# Shaping a minibinder against a peptidyl-prolyl cis-trans isomerase

The target is a peptidyl-prolyl cis-trans isomerase, an enzyme that speeds rotation about the peptide bond preceding proline.

Target sequence: MAKKGYIQMENGEKIEFDLFPAEAPNTVANFEKLANEGFYNGVTFHRVIPGFVSQGGDPTGTGAGGPGYSIDCETEGNPHKHEEGSLSMAHAGKNTGGSQFFIVHEPQPHLNGVHTVFGKVTSNVAAAKAMKNGDKMEKVEVFEA

The starting binder has 85 residues: MRTVRLENISFPGYGWEYYRLFVGDDRFVIAFEGDTVKAYVGDDELDASADDDRVTFTFDGRTFSFPKDDLNMPPDEEIDITVDN

Predicted starting complex, target first:
């Protein structure tokens, strides 16, 4: 069964995505858990760099926060590239990702094999690219389609 | 010689440091890990190298270089630098 979901922004925009549980099973499971528990509710995209990424998912909004644990990178055997709309895990080094993720604005091949690509936006990538620092997620939901 | 904008877009942490370099309408990414340098424009990897003093890359038949010390800036900051080409 395919895993799908959406990010509902407080500004009214809705961004839909597919996830890649076959290639990044632990990353997808972690994201699904955090999303459906409401972990991302009211959490910002704290670092948005036009033409690069929209990064968020830190409940403190500072870039230093996370869920209190780390997950391993799932880059080996993962064929997905950092392309427009890719969902990928932020980290501060290999195997240090937690809750922070980013949405890719344009191809970033230098990130391939470094960050785990775990999904891709399927609707409204323009809203992801138009974000400003501090824009808030109202709700993130992941479900089987 | 031309003055261009260099922006540090690194993710904090162990590993690669990333910079965007704006030359006219072109946006280059310069990536460093230790002594290894890579350069990109869009999806295309470019020929790039660095020595103790300078970073060099080639695009569209032209060679660009700038002082390696220009990369000594904090993440999320930008500076104007001089590029030889």
């Amino acid at each position: 069964m395919a895993k799908k979901g959406y990010i509902q922004m407080e500004n009214g925009e809705k961004i839909e995505f597919d996830l890649f549980p076959a290639e990044a099973p632990n990353t997808v499971a972690n994201f699904e858990k955090l999303a459906n528990e409401g972990f991302y509710n009211g959490v910002t995209f704290h670092r948005v760099i036009p033409g690069f990424v929209s990064q968020g998912g830190d409940p403190t909004g500072t870039g230093a926060g996370g869920p209190g644990y780390s997950i391993d990178c799932e880059t080996e055997g993962n064929p997905h590239k950092h392309e427009e709309g890719s969902l990928s895990m932020a980290h501060a080094g290999k195997n240090t990702g937690g809750s922070q993720f980013f949405i890719v604005h344009e191809p970033q091949p230098h990130l391939n094999g470094v960050h785990t690509v775990f999904g891709k936006v399927t609707s409204n990538v323009a809203a992801a690219k138009a974000m400003k620092n501090g824009d808030k997620m109202e709700k993130v939901e992941v479900f089987e389609a | 010689m031309r003055t261009v904008r260099l922006e540090n877009i690194s993710f904090p942490g162990y590993g690669w440091e990333y910079y965007r370099l704006f030359v006219g309408d072109d946006r280059f990414v310069i990536a460093f890990e230790g002594d290894t340098v890579k350069a990109y424009v869009g999806d295309d990897e470019l020929d790039a190298s660095a020595d103790d003093d300078r970073v060099t890359f080639t695009f569209d038949g032209r060679t660009f270089s700038f002082p390696k010390d220009d990369l000594n800036m904090p993440p999320d900051e930008e500076i104007d630098i001089t590029v030889d080409n």

The site on the target includes strand residues R47, I49, F52, Q55 and F102, a short helix made of P109, H110 and L111, and loops bearing A90 to G93, E106 to Q108, V114 and H115. The binder meets it with loops and a sheet of strands.

Every structure here is a computer model, and each gain, loss or tie in binding is calculated, not measured. Each variant is built on the current lead, the best design up to that point, and is compared with it.

## The binder's sheet and the target's short helix

The first variant is Y40V. The binder's Y40, on its fourth strand, rests against P109 and H110 of the target. With Y40V, predicted binding weakens, and the starting design remains the lead. The variant cannot be placed reliably on the target, so its contacts are unknown. A likely reason for the loss is that valine is too short to cover the proline and histidine rings as tyrosine does.

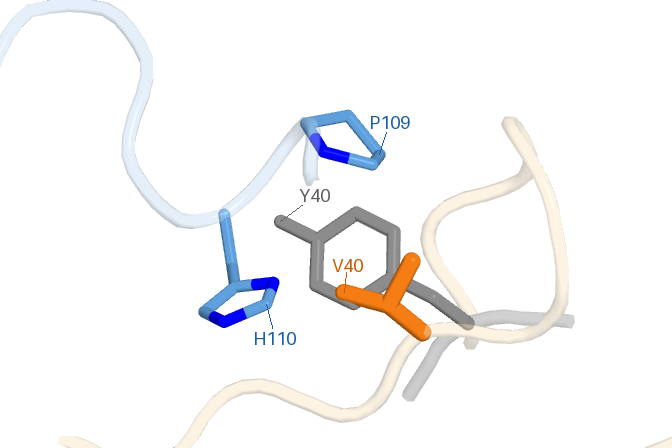
Y40V beside target P109 and H110, with the old side chain in gray, the new one in orange and target residues in blue. In every panel, a dashed line is a polar contact in that particular model; the description keeps to bonds found in a majority of the models.

Y40N exchanges the same tyrosine, with its contacts to target P109 and H110, for a small polar amide. Predicted engagement of the target by this variant wanes, and it is set aside. Again the model settles on no dependable arrangement. Since a nonpolar and a polar replacement both fall short, the missing feature is probably the broad aromatic surface.

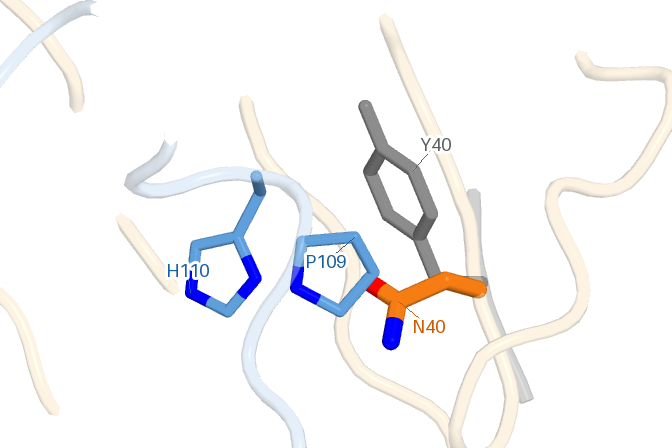
Y40N with target P109 and H110.

Y18S alters the binder's second strand, where Y18 lies against target H110 and L111. Introduced into the binder, it gives a predicted affinity that is greatly improved, and the variant becomes the current lead. S18 only grazes H110, while the binder's A31 now reaches that histidine. The tyrosine may have been crowding the helix, so that removing it lets the sheet settle better. A residue can touch the target and still be a hindrance.

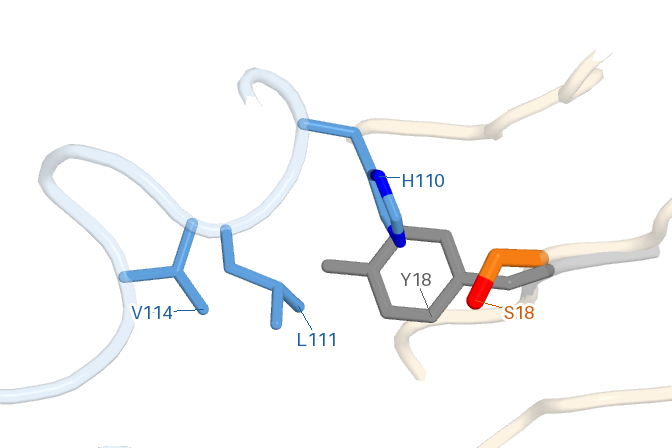
Y18S with target H110, L111 and V114.

## Binder loops and the surface from R47 to H115

The next variant pairs Y14H with Y40V. In the current lead, the binder's loop residue Y14 lies along target H91, A92 and G93, and Y40 still covers P109 and H110. With both substitutions, predicted binding weakens sharply, and neither is kept. No trustworthy placement emerges. Y40V was already unfavorable alone, so the result says little about histidine at position 14.

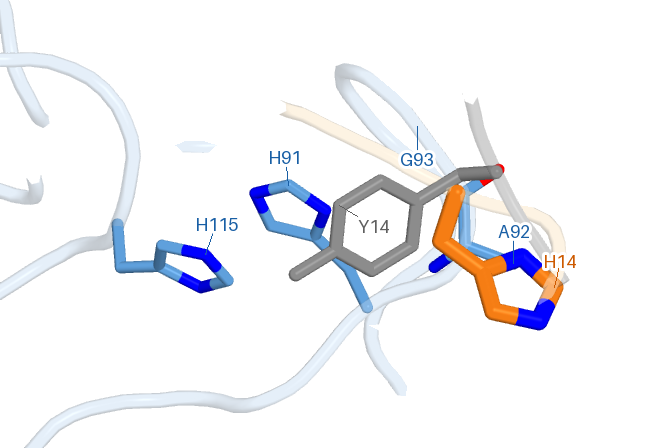
Y14H, with the variant laid onto the earlier design's pose, near target H91, A92, G93 and H115.

Y14D replaces that same tyrosine beside the target's H91 to G93 loop, this time with a short acidic side chain. Modelled engagement of the target intensifies, and Y14D joins Y18S in the current lead. D14 contacts a different patch, V114 and H115, and forms a hydrogen bond with H115. The binder's G13 also gains a backbone-to-backbone hydrogen bond with target G93. A carboxylate is a good partner for a histidine, and this specific pairing plausibly outweighs the lost ring contacts.

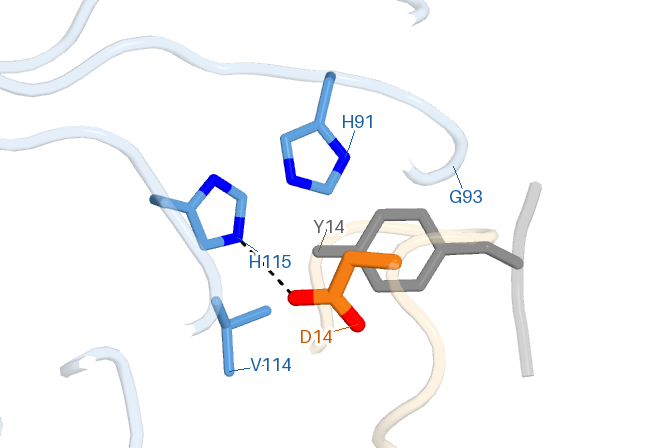
Y14D, with the old binder laid onto the new pose, near target H91, G93, V114 and H115.

I9L and D76G come together. The binder's I9 touches target F52 and hydrogen-bonds through its backbone to R47, while D76, on the eighth strand, leans on R47 and forms a salt bridge with it. The pair gives a predicted affinity that is severely compromised, and the lead stands.

L9 keeps the backbone bond and touches I49 and F52, but G76 makes no lasting contact. Elsewhere, the binder's R20 gains a hydrogen bond to the backbone of target G51, and D14 no longer nestles against H115. Losing the salt bridge is the most obvious suspect, although neither substitution is tested alone.

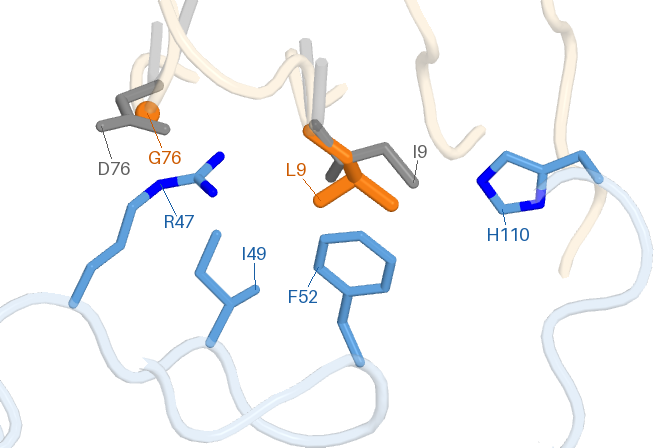
I9L and D76G with target R47, I49, F52 and H110.

F11H changes a binder loop residue that sits in a pocket lined by target F52, Q55, A90, F102, L111 and H115. With F11H, computed binding falls steeply, and the substitution is dropped. H11 touches only R47. The neighbors suffer too: the binder's G13 loses its bond to G93, and D14 loses its close fit with V114 and H115, although R20 again bonds to the G51 backbone. The largely nonpolar pocket seems to need a hydrophobic ring, which may also hold the surrounding loop in place.

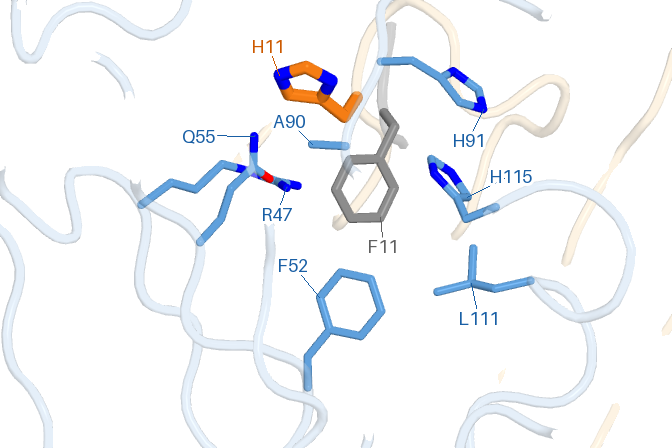
F11H with target R47, F52, Q55, A90, H91, L111 and H115.

R20Q removes a charge from the binder's second strand, where R20 hydrogen-bonds to the backbone of target P50. Predicted engagement persists essentially unchanged, so the current lead keeps its arginine. Q20 makes the same bond, which suggests that a hydrogen-bond donor is enough here.

Other contacts shift in both directions. The binder's W16 reaches target H110, and R27 touches G51 and bonds to its backbone. Meanwhile the backbone bonds from I9 to target R47 and from G13 to target G93 disappear, as does the contact of F11 with Q55.

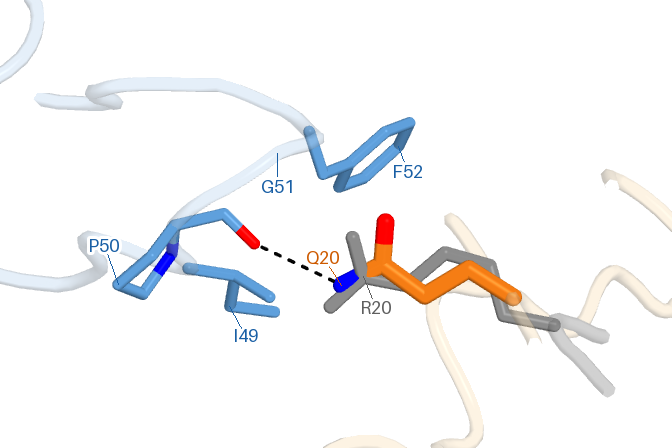
R20Q with target I49, P50, G51 and F52.

D14Y and Y40W form the next variant. The binder's D14 touches target V114 and bonds to H115, and Y40 covers P109 and H110. Together, the substitutions give a predicted affinity that is much lower, and both are discarded.

W40 keeps both helix contacts, whereas Y14 merely brushes A92 and G93, and the backbone bond from G13 to G93 is lost. New contacts, from the binder's W16 to H110 and from R20 to the G51 backbone, do not compensate. Undoing the favorable Y14D probably contributes, so tryptophan at position 40 cannot be judged separately.

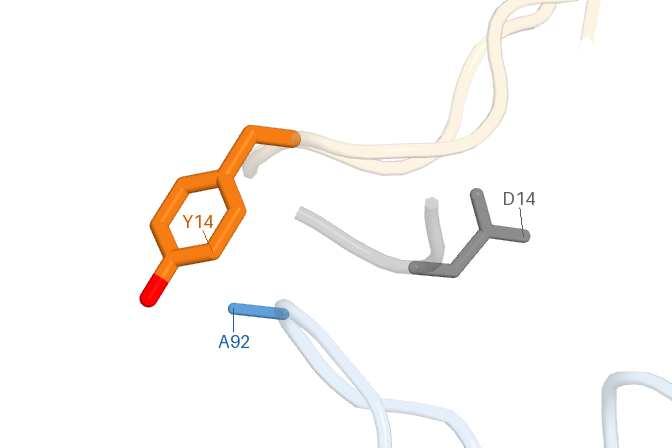
D14Y, with the old binder laid onto the new pose, near target A92.

I9E puts an acid where the binder's isoleucine touches target F52 and bonds through its backbone to R47. With I9E, predicted binding weakens greatly, and the lead is unchanged. The model finds no convincing position for the binder. The nearby arginine might look like a partner for glutamate, but the original side chain faces a phenylalanine, where burying a charge is likely to be costly.

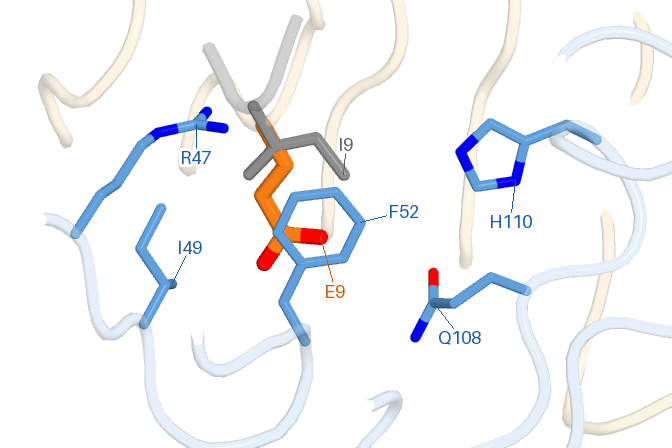
I9E with target R47, I49, F52, Q108 and H110.

F11S puts a small polar residue in place of the binder ring that fills the target pocket around F52, F102 and L111. Computed engagement drops off sharply, and F11 stays. S11 makes only glancing contact with R47. As with F11H, the binder's G13 loses target G93 and D14 loses its fit against V114 and H115, while R20 picks up the G51 backbone. The repeated pattern supports the idea that F11 anchors this loop.

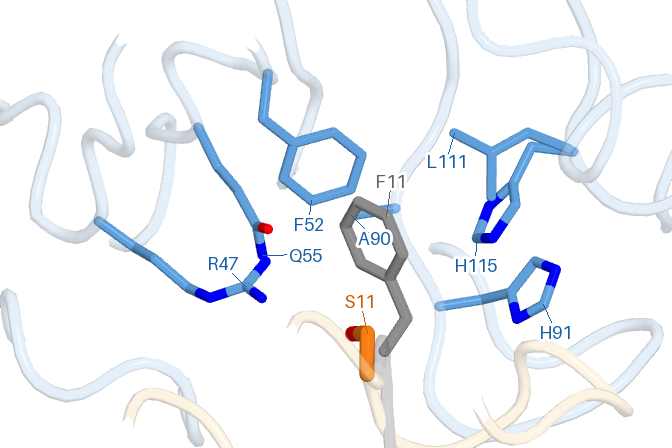
F11S with target R47, F52, Q55, A90, H91, L111 and H115.

W16F and P75K alter two binder loops. W16 rests on target V114, and P75 has no consistent contact with the target. Introduced together, they give a predicted affinity that is improved, and both enter the current lead.

F16 touches H110 as well as V114, perhaps because the smaller ring fits better between them. K75 lies near target R47, a pairing of like charges that would ordinarily be unfavorable. The binder also gives up the contact of F11 with Q55 and the bond from G13 to G93. The contacts make F16 the more plausible contributor, but the gain can be assigned only to the pair.

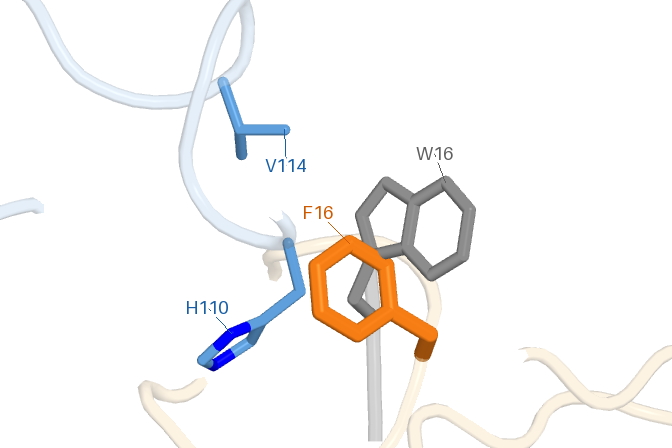
W16F with target H110 and V114.

## Binder side chains around the target's H110 and L111

F11Y is combined with S18G. The binder's F11 now contacts target F52, F102, L111 and H115, and S18 lightly touches H110. With these substitutions, predicted binding weakens drastically, and neither is carried forward. The complex cannot be modelled with confidence. A tyrosine hydroxyl may be unwelcome in the pocket, and glycine may loosen the strand, but the two effects cannot be separated.

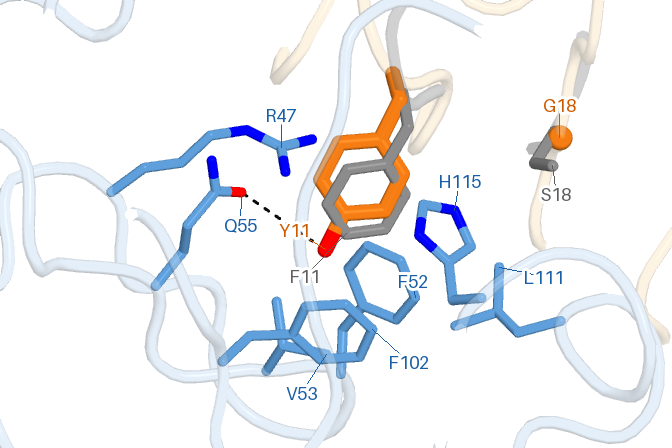
F11Y and S18G with target R47, F52, V53, Q55, F102, L111 and H115.

V29N changes the binder's third strand, where V29 sits against target H110. Modelled engagement wanes markedly, and valine is retained. N29 still touches H110 and even adds a hydrogen bond to target Q108, so the contacts alone do not explain the loss. Asparagine may pay more to shed water than the bond returns, and it generally suits a strand less well than valine.

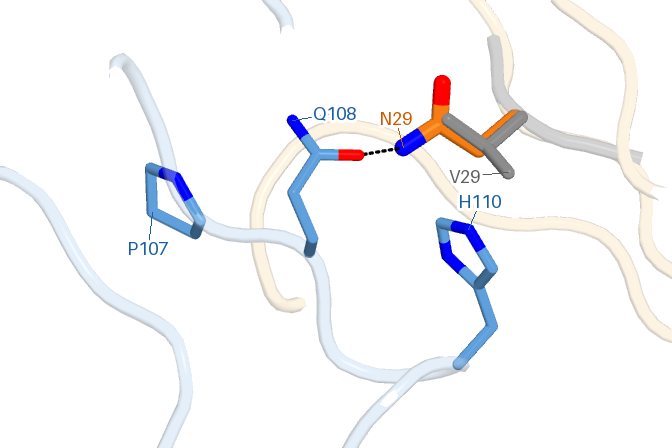
V29N with target P107, Q108 and H110.

I9F enlarges the binder residue that, in the current lead, touches target I49 and F52 and bonds through its backbone to R47. It gives a predicted affinity that is compromised, so isoleucine stays. F9 preserves the backbone bond and the F52 contact but trades I49 for H110. Taken with I9E, this suggests that the position depends on shape as well as nonpolar character.

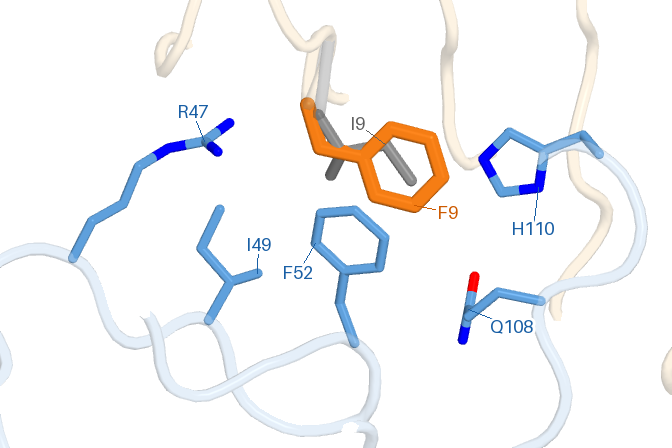
I9F with target R47, I49, F52, Q108 and H110.

Y40V is now tried on the current lead, whose Y40 still spans target P109 and H110. With Y40V, predicted binding weakens substantially, and the tyrosine remains. This time the model shows the contacts: V40 keeps P109 but loses H110. The binder's A31 touches that histidine, evidently without making up the difference. This fits the earlier inference that a small side chain cannot cover both helix residues.

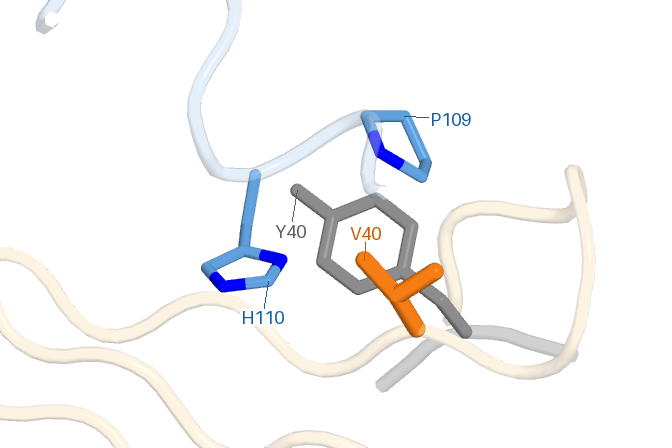
Y40V with target P109 and H110.

## What this target wants from a binder

The best design carries Y14D, W16F, Y18S and P75K. It is predicted to bind far better than the starting design, and its interface is modelled with confidence.

Final sequence: MRTVRLENISFPGDGFESYRLFVGDDRFVIAFEGDTVKAYVGDDELDASADDDRVTFTFDGRTFSFPKDDLNMPKDEEIDITVDN

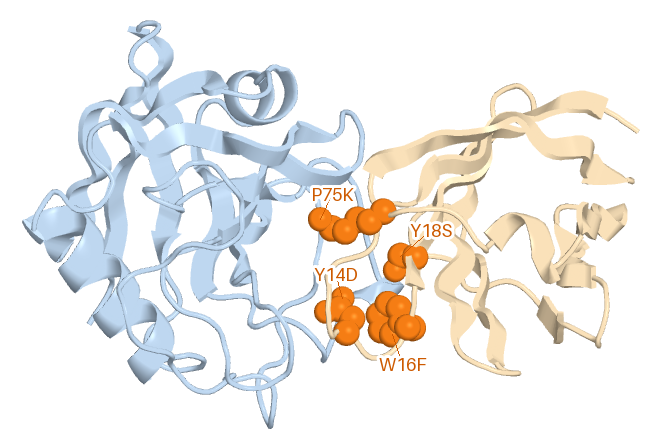
The whole final complex, with the target in pale blue, the binder in pale orange and the side chains that differ from the start as orange spheres.

The predictions favor phenylalanine at binder position 11, filling the target pocket of F52, F102, L111 and H115. Beside it, they favor isoleucine at 9 against I49 and F52, and aspartate at 14 to hydrogen-bond with H115.

Along the target's short helix, they favor tyrosine at binder position 40, valine at 29 and a small serine at 18. Phenylalanine at 16 bridges H110 and V114, though its support comes only in combination with K75.

Around the rim, the best model keeps salt bridges from binder D76 to target R47 and from binder R27 to target E106, neither tested in isolation. The backbones of binder residues 9 and 10 also bond to R47. At position 20, either arginine or glutamine can bond to the backbone of target P50.

The predictions argue against polar replacements at binder positions 11 and 29, an acid or a bulky ring at 9, small side chains at 40, and tyrosine at 14 or 18. An added contact or hydrogen bond is favored only when the side chain also suits the space and chemistry around it.